# Nanobody substitutions against a Nocardia recombinase domain protein

The target was a resolvase/invertase-type recombinase catalytic domain-containing protein from Nocardia.

Target sequence: MSFYHFAPALGYLRADLSGIRQPWDEIRMRHLAPRLGYNLRKTIVFTAATTHRIERLLDQVDRHGAEAVFVPGRHHLDGQLEVLREHVGVVIDLDDELRAGRRPRAPRAERGLSGVWKWITG

Starting nanobody, numbered sequentially rather than by an antibody scheme: EVQLVESGGRLVRTGGSLRLSCAASGSISDIFLMGWFRQAPGKEREVVALISDDGSTTWHADFVKGRFTISRDNAKNTVYLQMNSLKPEDTAVYYCAAEVIREVELYWGQGTQVTVSS

Computed backbone of the complex, before any changes:
Amino acid sequence: MSFYHFAPALGYLRADLSGIRQPWDEIRMRHLAPRLGYNLRKTIVFTAATTHRIERLLDQVDRHGAEAVFVPGRHHLDGQLEVLREHVGVVIDLDDELRAGRRPRAPRAERGLSGVWKWITG
Amino acid sequence: EVQLVESGGRLVRTGGSLRLSCAASGSISDIFLMGWFRQAPGKEREVVALISDDGSTTWHADFVKGRFTISRDNAKNTVYLQMNSLKPEDTAVYYCAAEVIREVELYWGQGTQVTVSS
Repeated sequence: MSFYHFAPALGYLRADLSGIRQPWDEIRMRHLAPRLGYNLRKTIVFTAATTHRIERLLDQVDRHGAEAVFVPGRHHLDGQLEVLREHVGVVIDLDDELRAGRRPRAPRAERGLSGVWKWITG
Repeated sequence: EVQLVESGGRLVRTGGSLRLSCAASGSISDIFLMGWFRQAPGKEREVVALISDDGSTTWHADFVKGRFTISRDNAKNTVYLQMNSLKPEDTAVYYCAAEVIREVELYWGQGTQVTVSS
């Protein structure tokens, strides 16, 4: 029950910056998000060739009702971290989160329900 | 201060099977993700499969889907890569890697050679 109340979130990355680590970056976000109380609805992937990246990301935030955006690192945001933060309120920078050593308080859902690998199972 | 030791790489025939092991030791409670990478001669290292610290999240590259399966035995602190239906294209050095909380760089094992003959 309780993990079904996870706040909606989006992941975002630039494939040209993730490079060969893109699958690693995507899995980091998928694993961390439920441990922070978020339902990661999808990951938006753009490249250097994609135009208006931040404007388009903000549109996706609105379309999905996202309350947070996860990124592998702020360098993916074209220097516009504060613009995104003002719009969505919460931006989770995975490099900062893991470098700080914070172990997010997992929702209690891991004690009530397991079985879906995208949810807290524990 | 995490140490990773791969084992199990050897020569096998096309269509054969092999299981790789990666034993982790040291400060293993801080591991966030582990995975297998491979590097064929003249190519960049690429991600093969990933598994989270509790085993709840896994991922497999499209080029191995249906053939390779990552798993872990938390009691032994060991991650496995079961490799079935091997092809010559799977020939590579396979590396185990781990991401540790509070650390920027991945820890790497020494690699284990897998050779698939025609």

All structures and binding effects described here were computed, and none is an experimental finding.

1. The starting design served as the first reference. Arg102Trp replaced a binder CDR3 residue that lay against target Gly101 and formed a backbone-to-backbone hydrogen bond with target Leu98. Predicted binding was unchanged, and the reference was kept. Tryptophan preserved the bond, although neither it nor binder Ile101 now contacted Gly101. The position probably contributed mainly through its backbone.

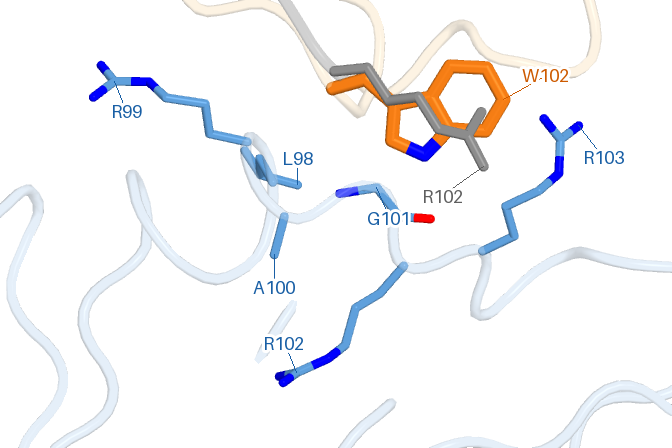
Arg102Trp is shown near target Leu98 and Gly101, with the old side chain gray, the new one orange and target residues blue. The close-ups each come from a single predicted structure, whose polar contacts are dashed; a bond that most other predictions lack is treated as absent in the text.

2. Leu33Ala, Glu103Arg and Leu106Phe were combined. Binder Leu33 (CDR1) had touched target Trp24 and Ile27; in CDR3, Leu106 had touched Trp24 and Glu103 had no stable partner. The calculation disfavored the candidate. Phe106 added target Arg21 and Arg103 stayed unengaged, while Ala33 and binder Trp59 lost Ile27 and binder Thr57 lost its hydrogen bond to target His31. Poorer hydrophobic coverage of Ile27 was a plausible cause, though no substitution was isolated.

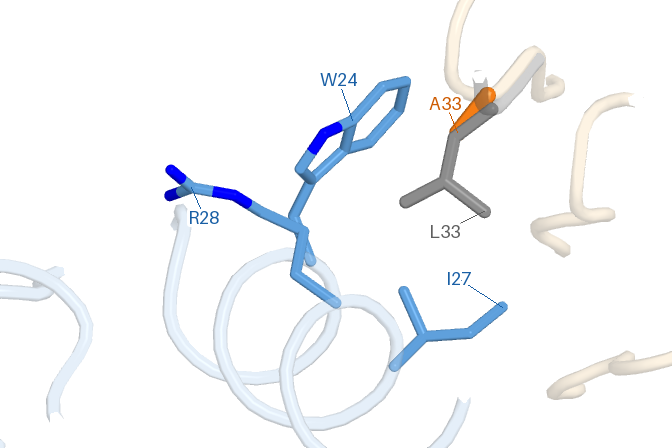
Leu33Ala is shown with target Trp24, Ile27 and Arg28.

3. This candidate carried Phe32Val and Met34Leu in CDR1 and Thr57Gln in CDR2. Phe32 had contacted target Arg28, His31 and Leu98, Met34 had grazed Trp24, and Thr57 had touched Ile27 and hydrogen-bonded to His31. Predicted binding was reduced. Val32 reached only target Arg103, Leu34 remained marginal, and Gln57 touched His31 without bonding. Losing the aromatic packing or the position 57 contacts may have contributed.

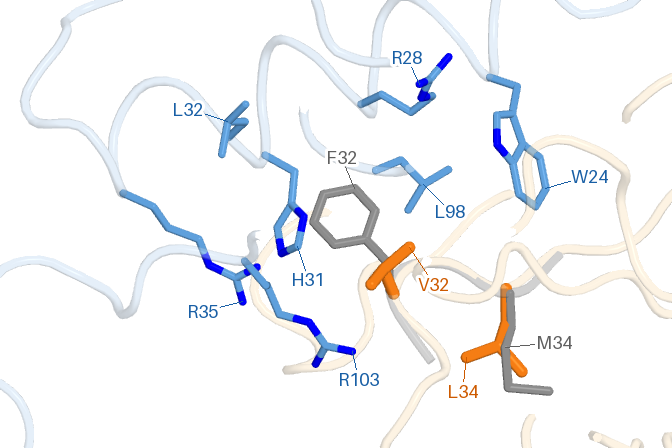
Phe32Val and Met34Leu are shown with target Trp24, Arg28, His31, Leu98 and Arg103.

4. Thr57Asn was joined by Glu99Gln and Ile101Phe in CDR3. Thr57 had engaged target Ile27 and His31, Glu99 had a hydrogen bond to target Trp24 and a salt bridge to Arg28, and Ile101 had touched target Gly101 and Arg103. A weaker binder was expected. Asn57 kept its contacts, Gln99 retained only Trp24 packing, Phe101 moved to target Leu98, and binder Trp59 lost Ile27. The cost could not be assigned to one substitution.

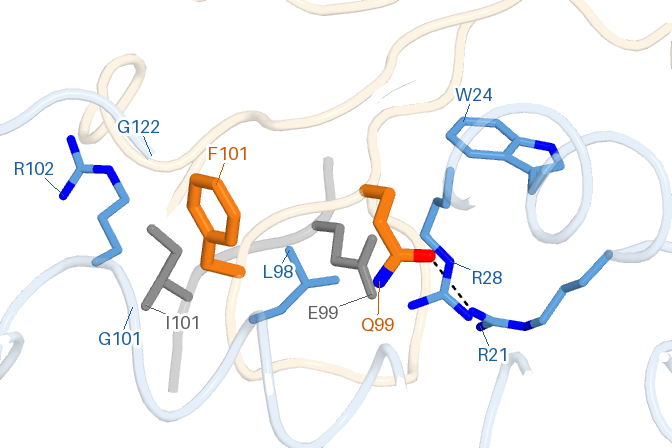
Glu99Gln and Ile101Phe are shown with target Trp24, Arg28, Leu98 and Gly101.

5. Asp53Tyr and Glu99Asp altered a CDR2 hydrogen-bond partner of target His31 and the CDR3 partner of target Trp24 and Arg28. The pair was disfavored by the calculation. Tyr53 made no lasting contact, while the shorter Asp99 kept both polar interactions but lost packing against Arg28. Either loss could have mattered.

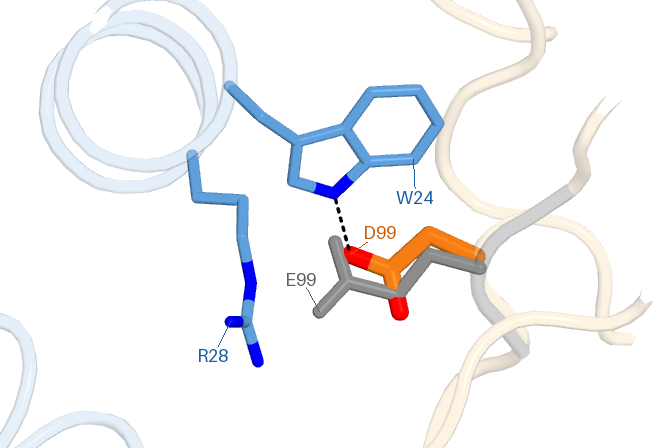
Glu99Asp is shown with target Trp24 and Arg28, with the old binder superimposed on the new pose.

6. Thr57His replaced the threonine that touched target Ile27 and hydrogen-bonded to His31. Predicted binding stayed about level. In a shifted pose, histidine lay against target Ile27, Arg30 and His31 without that bond, and binder Ser29 and Ile101 lost target Arg103. The broader packing may have offset these losses.

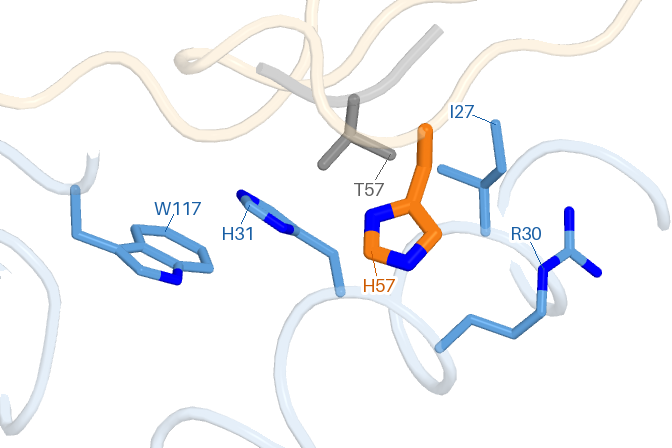
Thr57His is shown with target Ile27, Arg30 and His31.

7. Leu106Val shortened a CDR3 side chain resting on target Trp24. The calculation showed no clear preference. Valine still reached Trp24, suggesting that a smaller hydrophobic group sufficed.

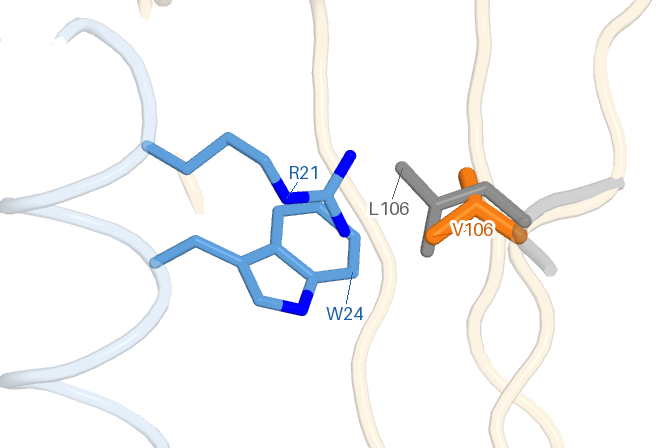
Leu106Val is shown with target Arg21 and Trp24, with the old binder superimposed on the new pose.

8. Asp53Pro replaced the CDR2 aspartate that hydrogen-bonded to target His31. Predicted binding was reduced. Proline touched His31 without bonding, and binder Phe32, Thr57 and Trp59 lost their Arg28 contact, His31 hydrogen bond and Ile27 contact, respectively. Its constrained backbone may have disturbed the surrounding fit.

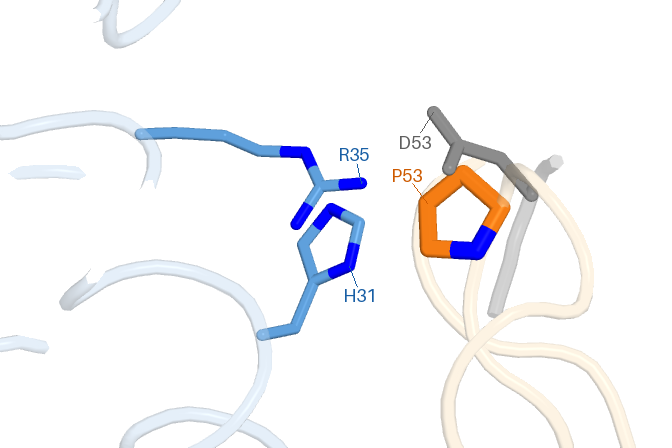
Asp53Pro is shown with target His31 and Arg35.

9. Leu33Ile exchanged the CDR1 residue on target Trp24 and Ile27 for its isomer. Predicted binding was unchanged. Isoleucine kept both contacts, while binder Thr57 gained target Arg30 and binder Trp59 lost Ile27. Similar size and hydrophobicity probably explained the tolerance.

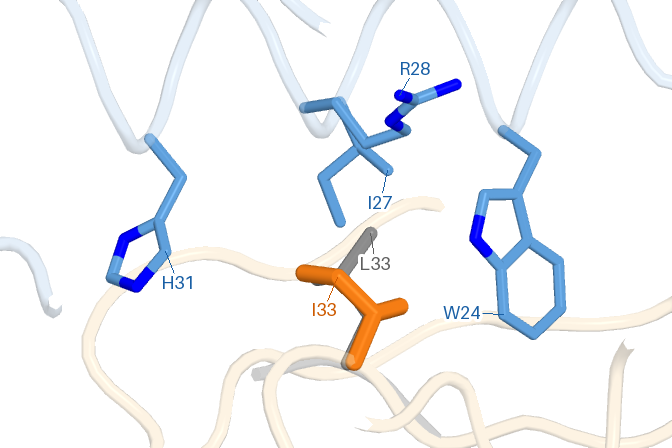
Leu33Ile is shown with target Trp24, Ile27, Arg28 and His31.

10. Leu33Ile was next combined with Asp53Glu and Asp54Asn in CDR2. Leu33 had contacted target Trp24 and Ile27, Asp53 had bonded to His31, and Asp54 had only brushed it. The candidate was expected to bind about as well as the reference. Ile33 and Asn54 behaved like their predecessors, and the longer Glu53 kept the bond and added a salt bridge to target Arg35. Loss of binder Thr57's bond to His31 and Trp59's contact with Ile27 may have cancelled that gain.

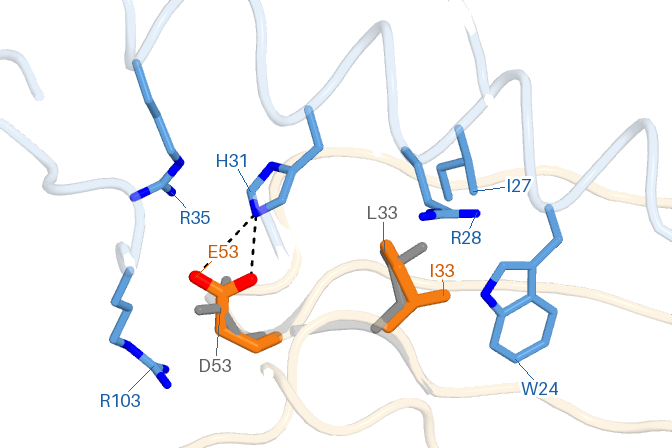
Leu33Ile and Asp53Glu are shown with target Trp24, Ile27, His31 and Arg35.

11. Gly35Thr (CDR1) and Ser56Met (CDR2) enlarged residues that had minimal contact with target Trp24 and His31, respectively. The calculation disfavored them. The binder could not be placed reliably, so contacts offered no explanation.

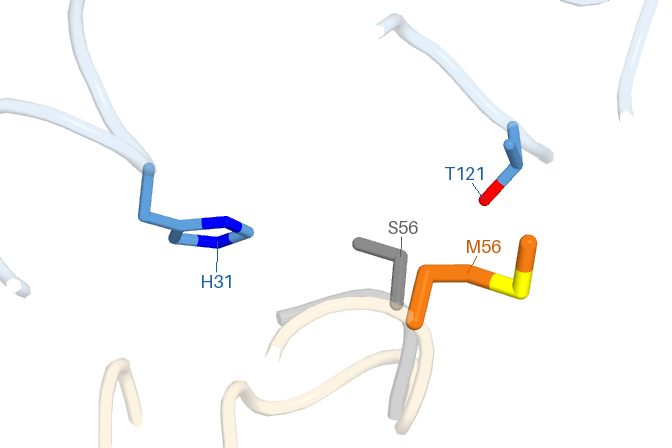
Ser56Met is shown near target His31 and Thr121, with the candidate superimposed on the reference pose.

12. Leu33Gln put a polar amide where leucine had contacted target Trp24 and Ile27. Predicted binding was reduced. No dependable pose emerged, but glutamine was presumably a poorer match for these nonpolar side chains.

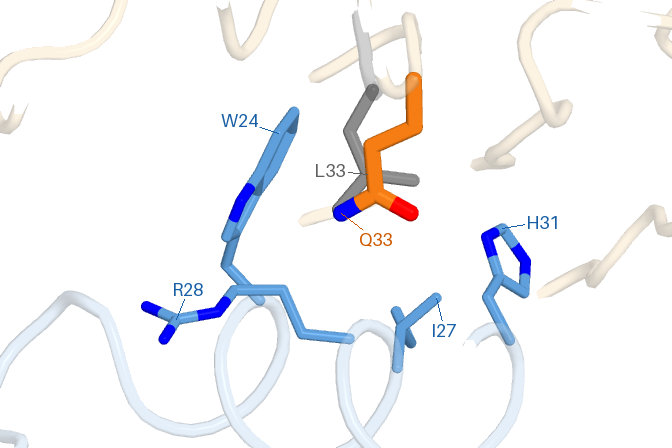
Leu33Gln is shown with target Trp24, Ile27, Arg28 and His31.

13. Leu33Lys placed a positive charge at the same site, beside target Trp24 and Ile27. The candidate was expected to be a much weaker binder. Its placement was also uncertain. Burying a charge in a hydrophobic patch near target Arg28 could explain why lysine cost more than glutamine.

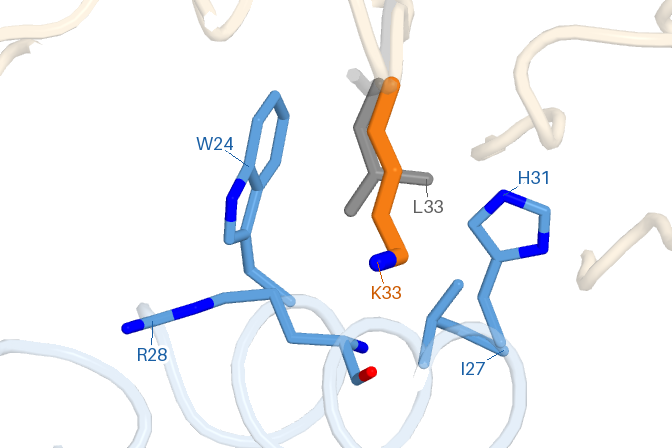
Leu33Lys is shown near target Trp24, Ile27 and Arg28, with the candidate superimposed on the reference pose.

14. Phe32Tyr and Gly35Glu were paired in CDR1, where Phe32 had contacted target Arg28, His31 and Leu98 and Gly35 had grazed Trp24. Predicted binding fell. The binder adopted a different pose, with Tyr32 on target His31, Leu32 and Arg35 and Glu35 scarcely reaching Trp24 and Arg28. Both candidates that enlarged Gly35 were disfavored, hinting at limited room, but neither isolated that change.

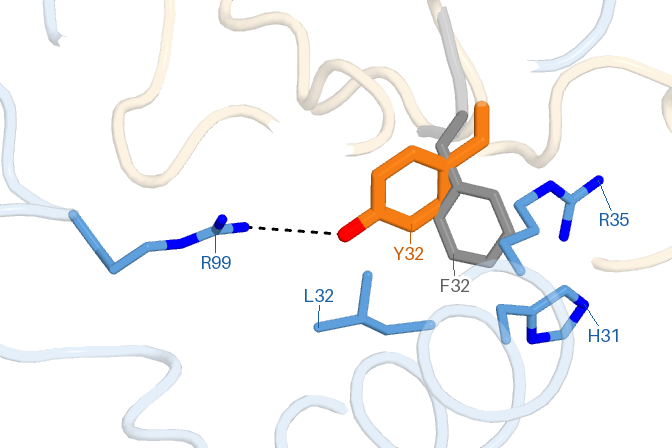
Phe32Tyr is shown with target His31, Leu32 and Arg35, with the old binder superimposed on the new pose.

15. Ser52Glu replaced a small CDR2 residue lying against target His31. It was disfavored by the calculation. The pose was too uncertain to interpret, although a longer, charged side chain may not have fitted so close to the target helix.

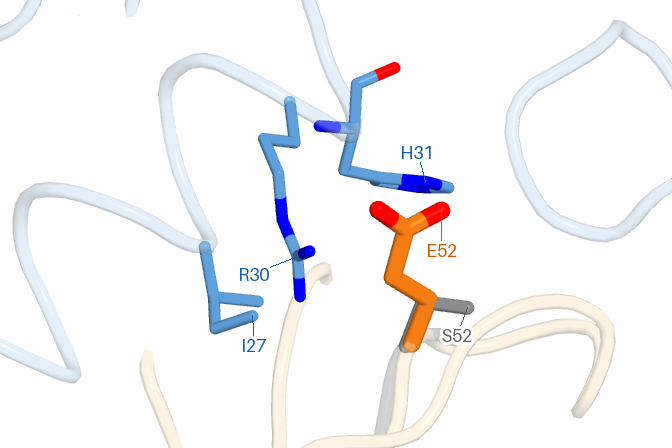
Ser52Glu is shown near target Ile27, Arg30 and His31, with the candidate superimposed on the reference pose.

16. Arg102Gly was made in the starting design, which was still the reference. The arginine had touched target Gly101 and bonded through its backbone to target Leu98. Predicted binding improved, and the candidate became the reference. Glycine kept the bond and added no contact, so contacts alone did not explain the gain. Greater backbone freedom may have helped; charge removal alone seemed insufficient, since tryptophan had brought no benefit.

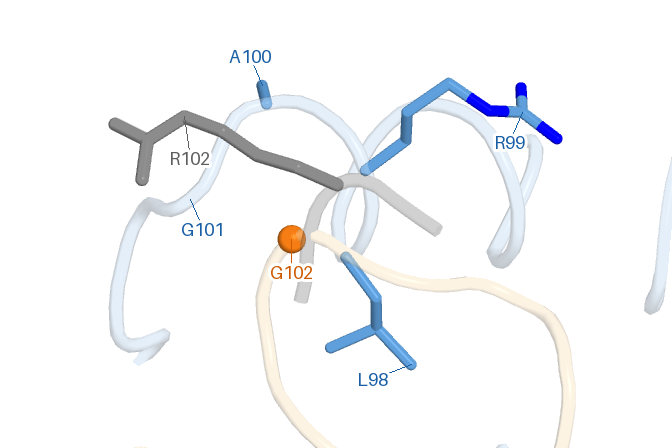
Arg102Gly is shown with target Leu98, Arg99, Ala100 and Gly101.

17. Met34Thr, Ile101Phe and Glu103Ser were added to the Gly102 reference. Ile101 had contacted target Gly101 and Arg103, while Met34 and Glu103 had only skimmed target Trp24 and Leu98, respectively. The calculation favored the candidate, and all three substitutions were carried forward. Phe101 lay against Leu98 and Gly101, binder Glu99 also reached Leu98, and Thr34 and Ser103 stayed peripheral. Aromatic packing on Leu98 was a possible reason, but Ile101Phe was not isolated and had also appeared in the disfavored candidate 4.

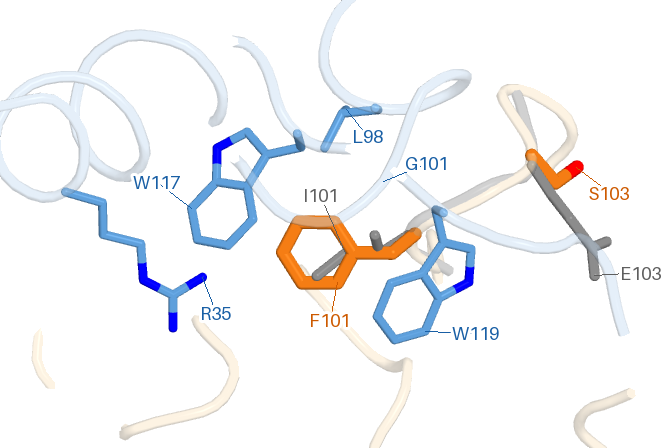
Ile101Phe and Glu103Ser are shown with target Leu98 and Gly101, with the old binder superimposed on the new pose.

18. Phe32Leu replaced a CDR1 ring that, in the new reference, contacted target Arg28, His31, Leu32 and Leu98. A weaker binder was predicted, and the reference stood. Leucine retained only His31 and Leu32, suggesting that it lacked the surface needed to span this site.

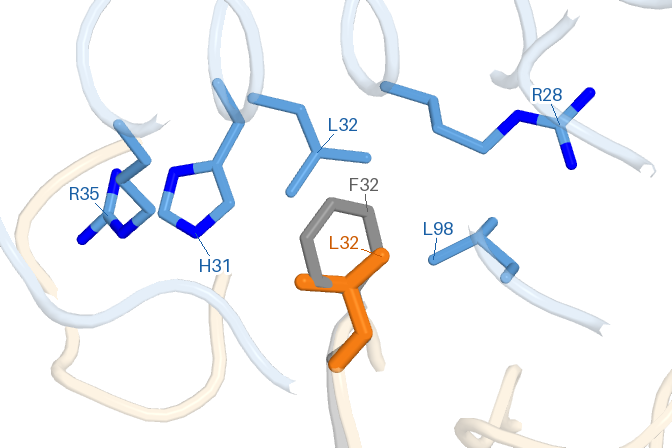
Phe32Leu is shown with target Arg28, His31, Leu32 and Leu98.

19. Glu99Gln and Val100Lys were paired in CDR3. Glu99 had hydrogen-bonded to target Trp24, formed a salt bridge with Arg28 and touched Leu98; Val100 had no persistent contact. Predicted binding improved, and both were retained. Gln99 kept the bond and packing with Trp24 only, and Lys100 merely grazed Leu98. Binder Asp30 and Phe101 gained packing against target Arg103 and Leu32, respectively. Binder Phe32 lost Arg28 and His31, and Asp53 lost a salt bridge it had formed with target Arg35. These mixed changes did not clearly explain the gain, but the Arg28 salt bridge appeared dispensable in this background.

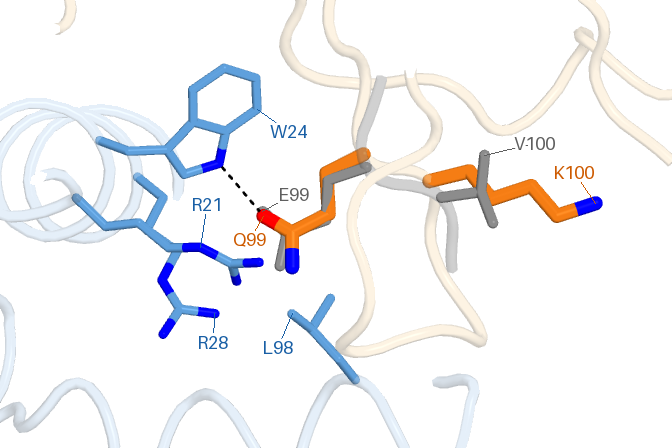
Glu99Gln and Val100Lys are shown with target Arg21, Trp24, Arg28 and Leu98.

Candidate 19 was the best design overall, with a confidently modelled interface and predicted binding greatly improved over the start. It carried Met34Thr, Glu99Gln, Val100Lys, Ile101Phe, Arg102Gly and Glu103Ser.

Final sequence: EVQLVESGGRLVRTGGSLRLSCAASGSISDIFLTGWFRQAPGKEREVVALISDDGSTTWHADFVKGRFTISRDNAKNTVYLQMNSLKPEDTAVYYCAAQKFGSVELYWGQGTQVTVSS

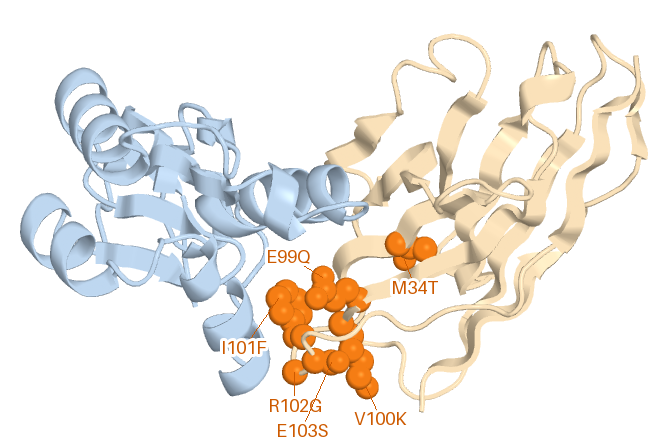
The final complex is shown with the target pale blue, the binder pale orange and side chains that differ from the start as orange spheres.

The predictions favored a binder that covered the target's helical Pro23, Trp24 and Ile27 with nonpolar groups, supplied by Leu33, Phe37, Val47, Leu50, Trp59, Ala97 and Leu106. Position 33 suited leucine or isoleucine, and position 106 tolerated valine. A second patch, target Leu32 and Leu98, was covered by binder Phe32 and Phe101, and glycine was the preferred residue tested for the backbone bond from position 102 to Leu98.

Polar contacts bordered these patches in the favored model. Binder Gln99 and Thr57 hydrogen-bonded to target Trp24 and His31, and binder Asp30 and Asp54 paired with target Arg103 and Arg35. The calculation disfavored glutamine and especially lysine at binder position 33, leucine at 32, glutamate in place of the small Ser52, and proline at 53. Larger residues at position 35 were also disfavored, though only ever tested alongside other substitutions.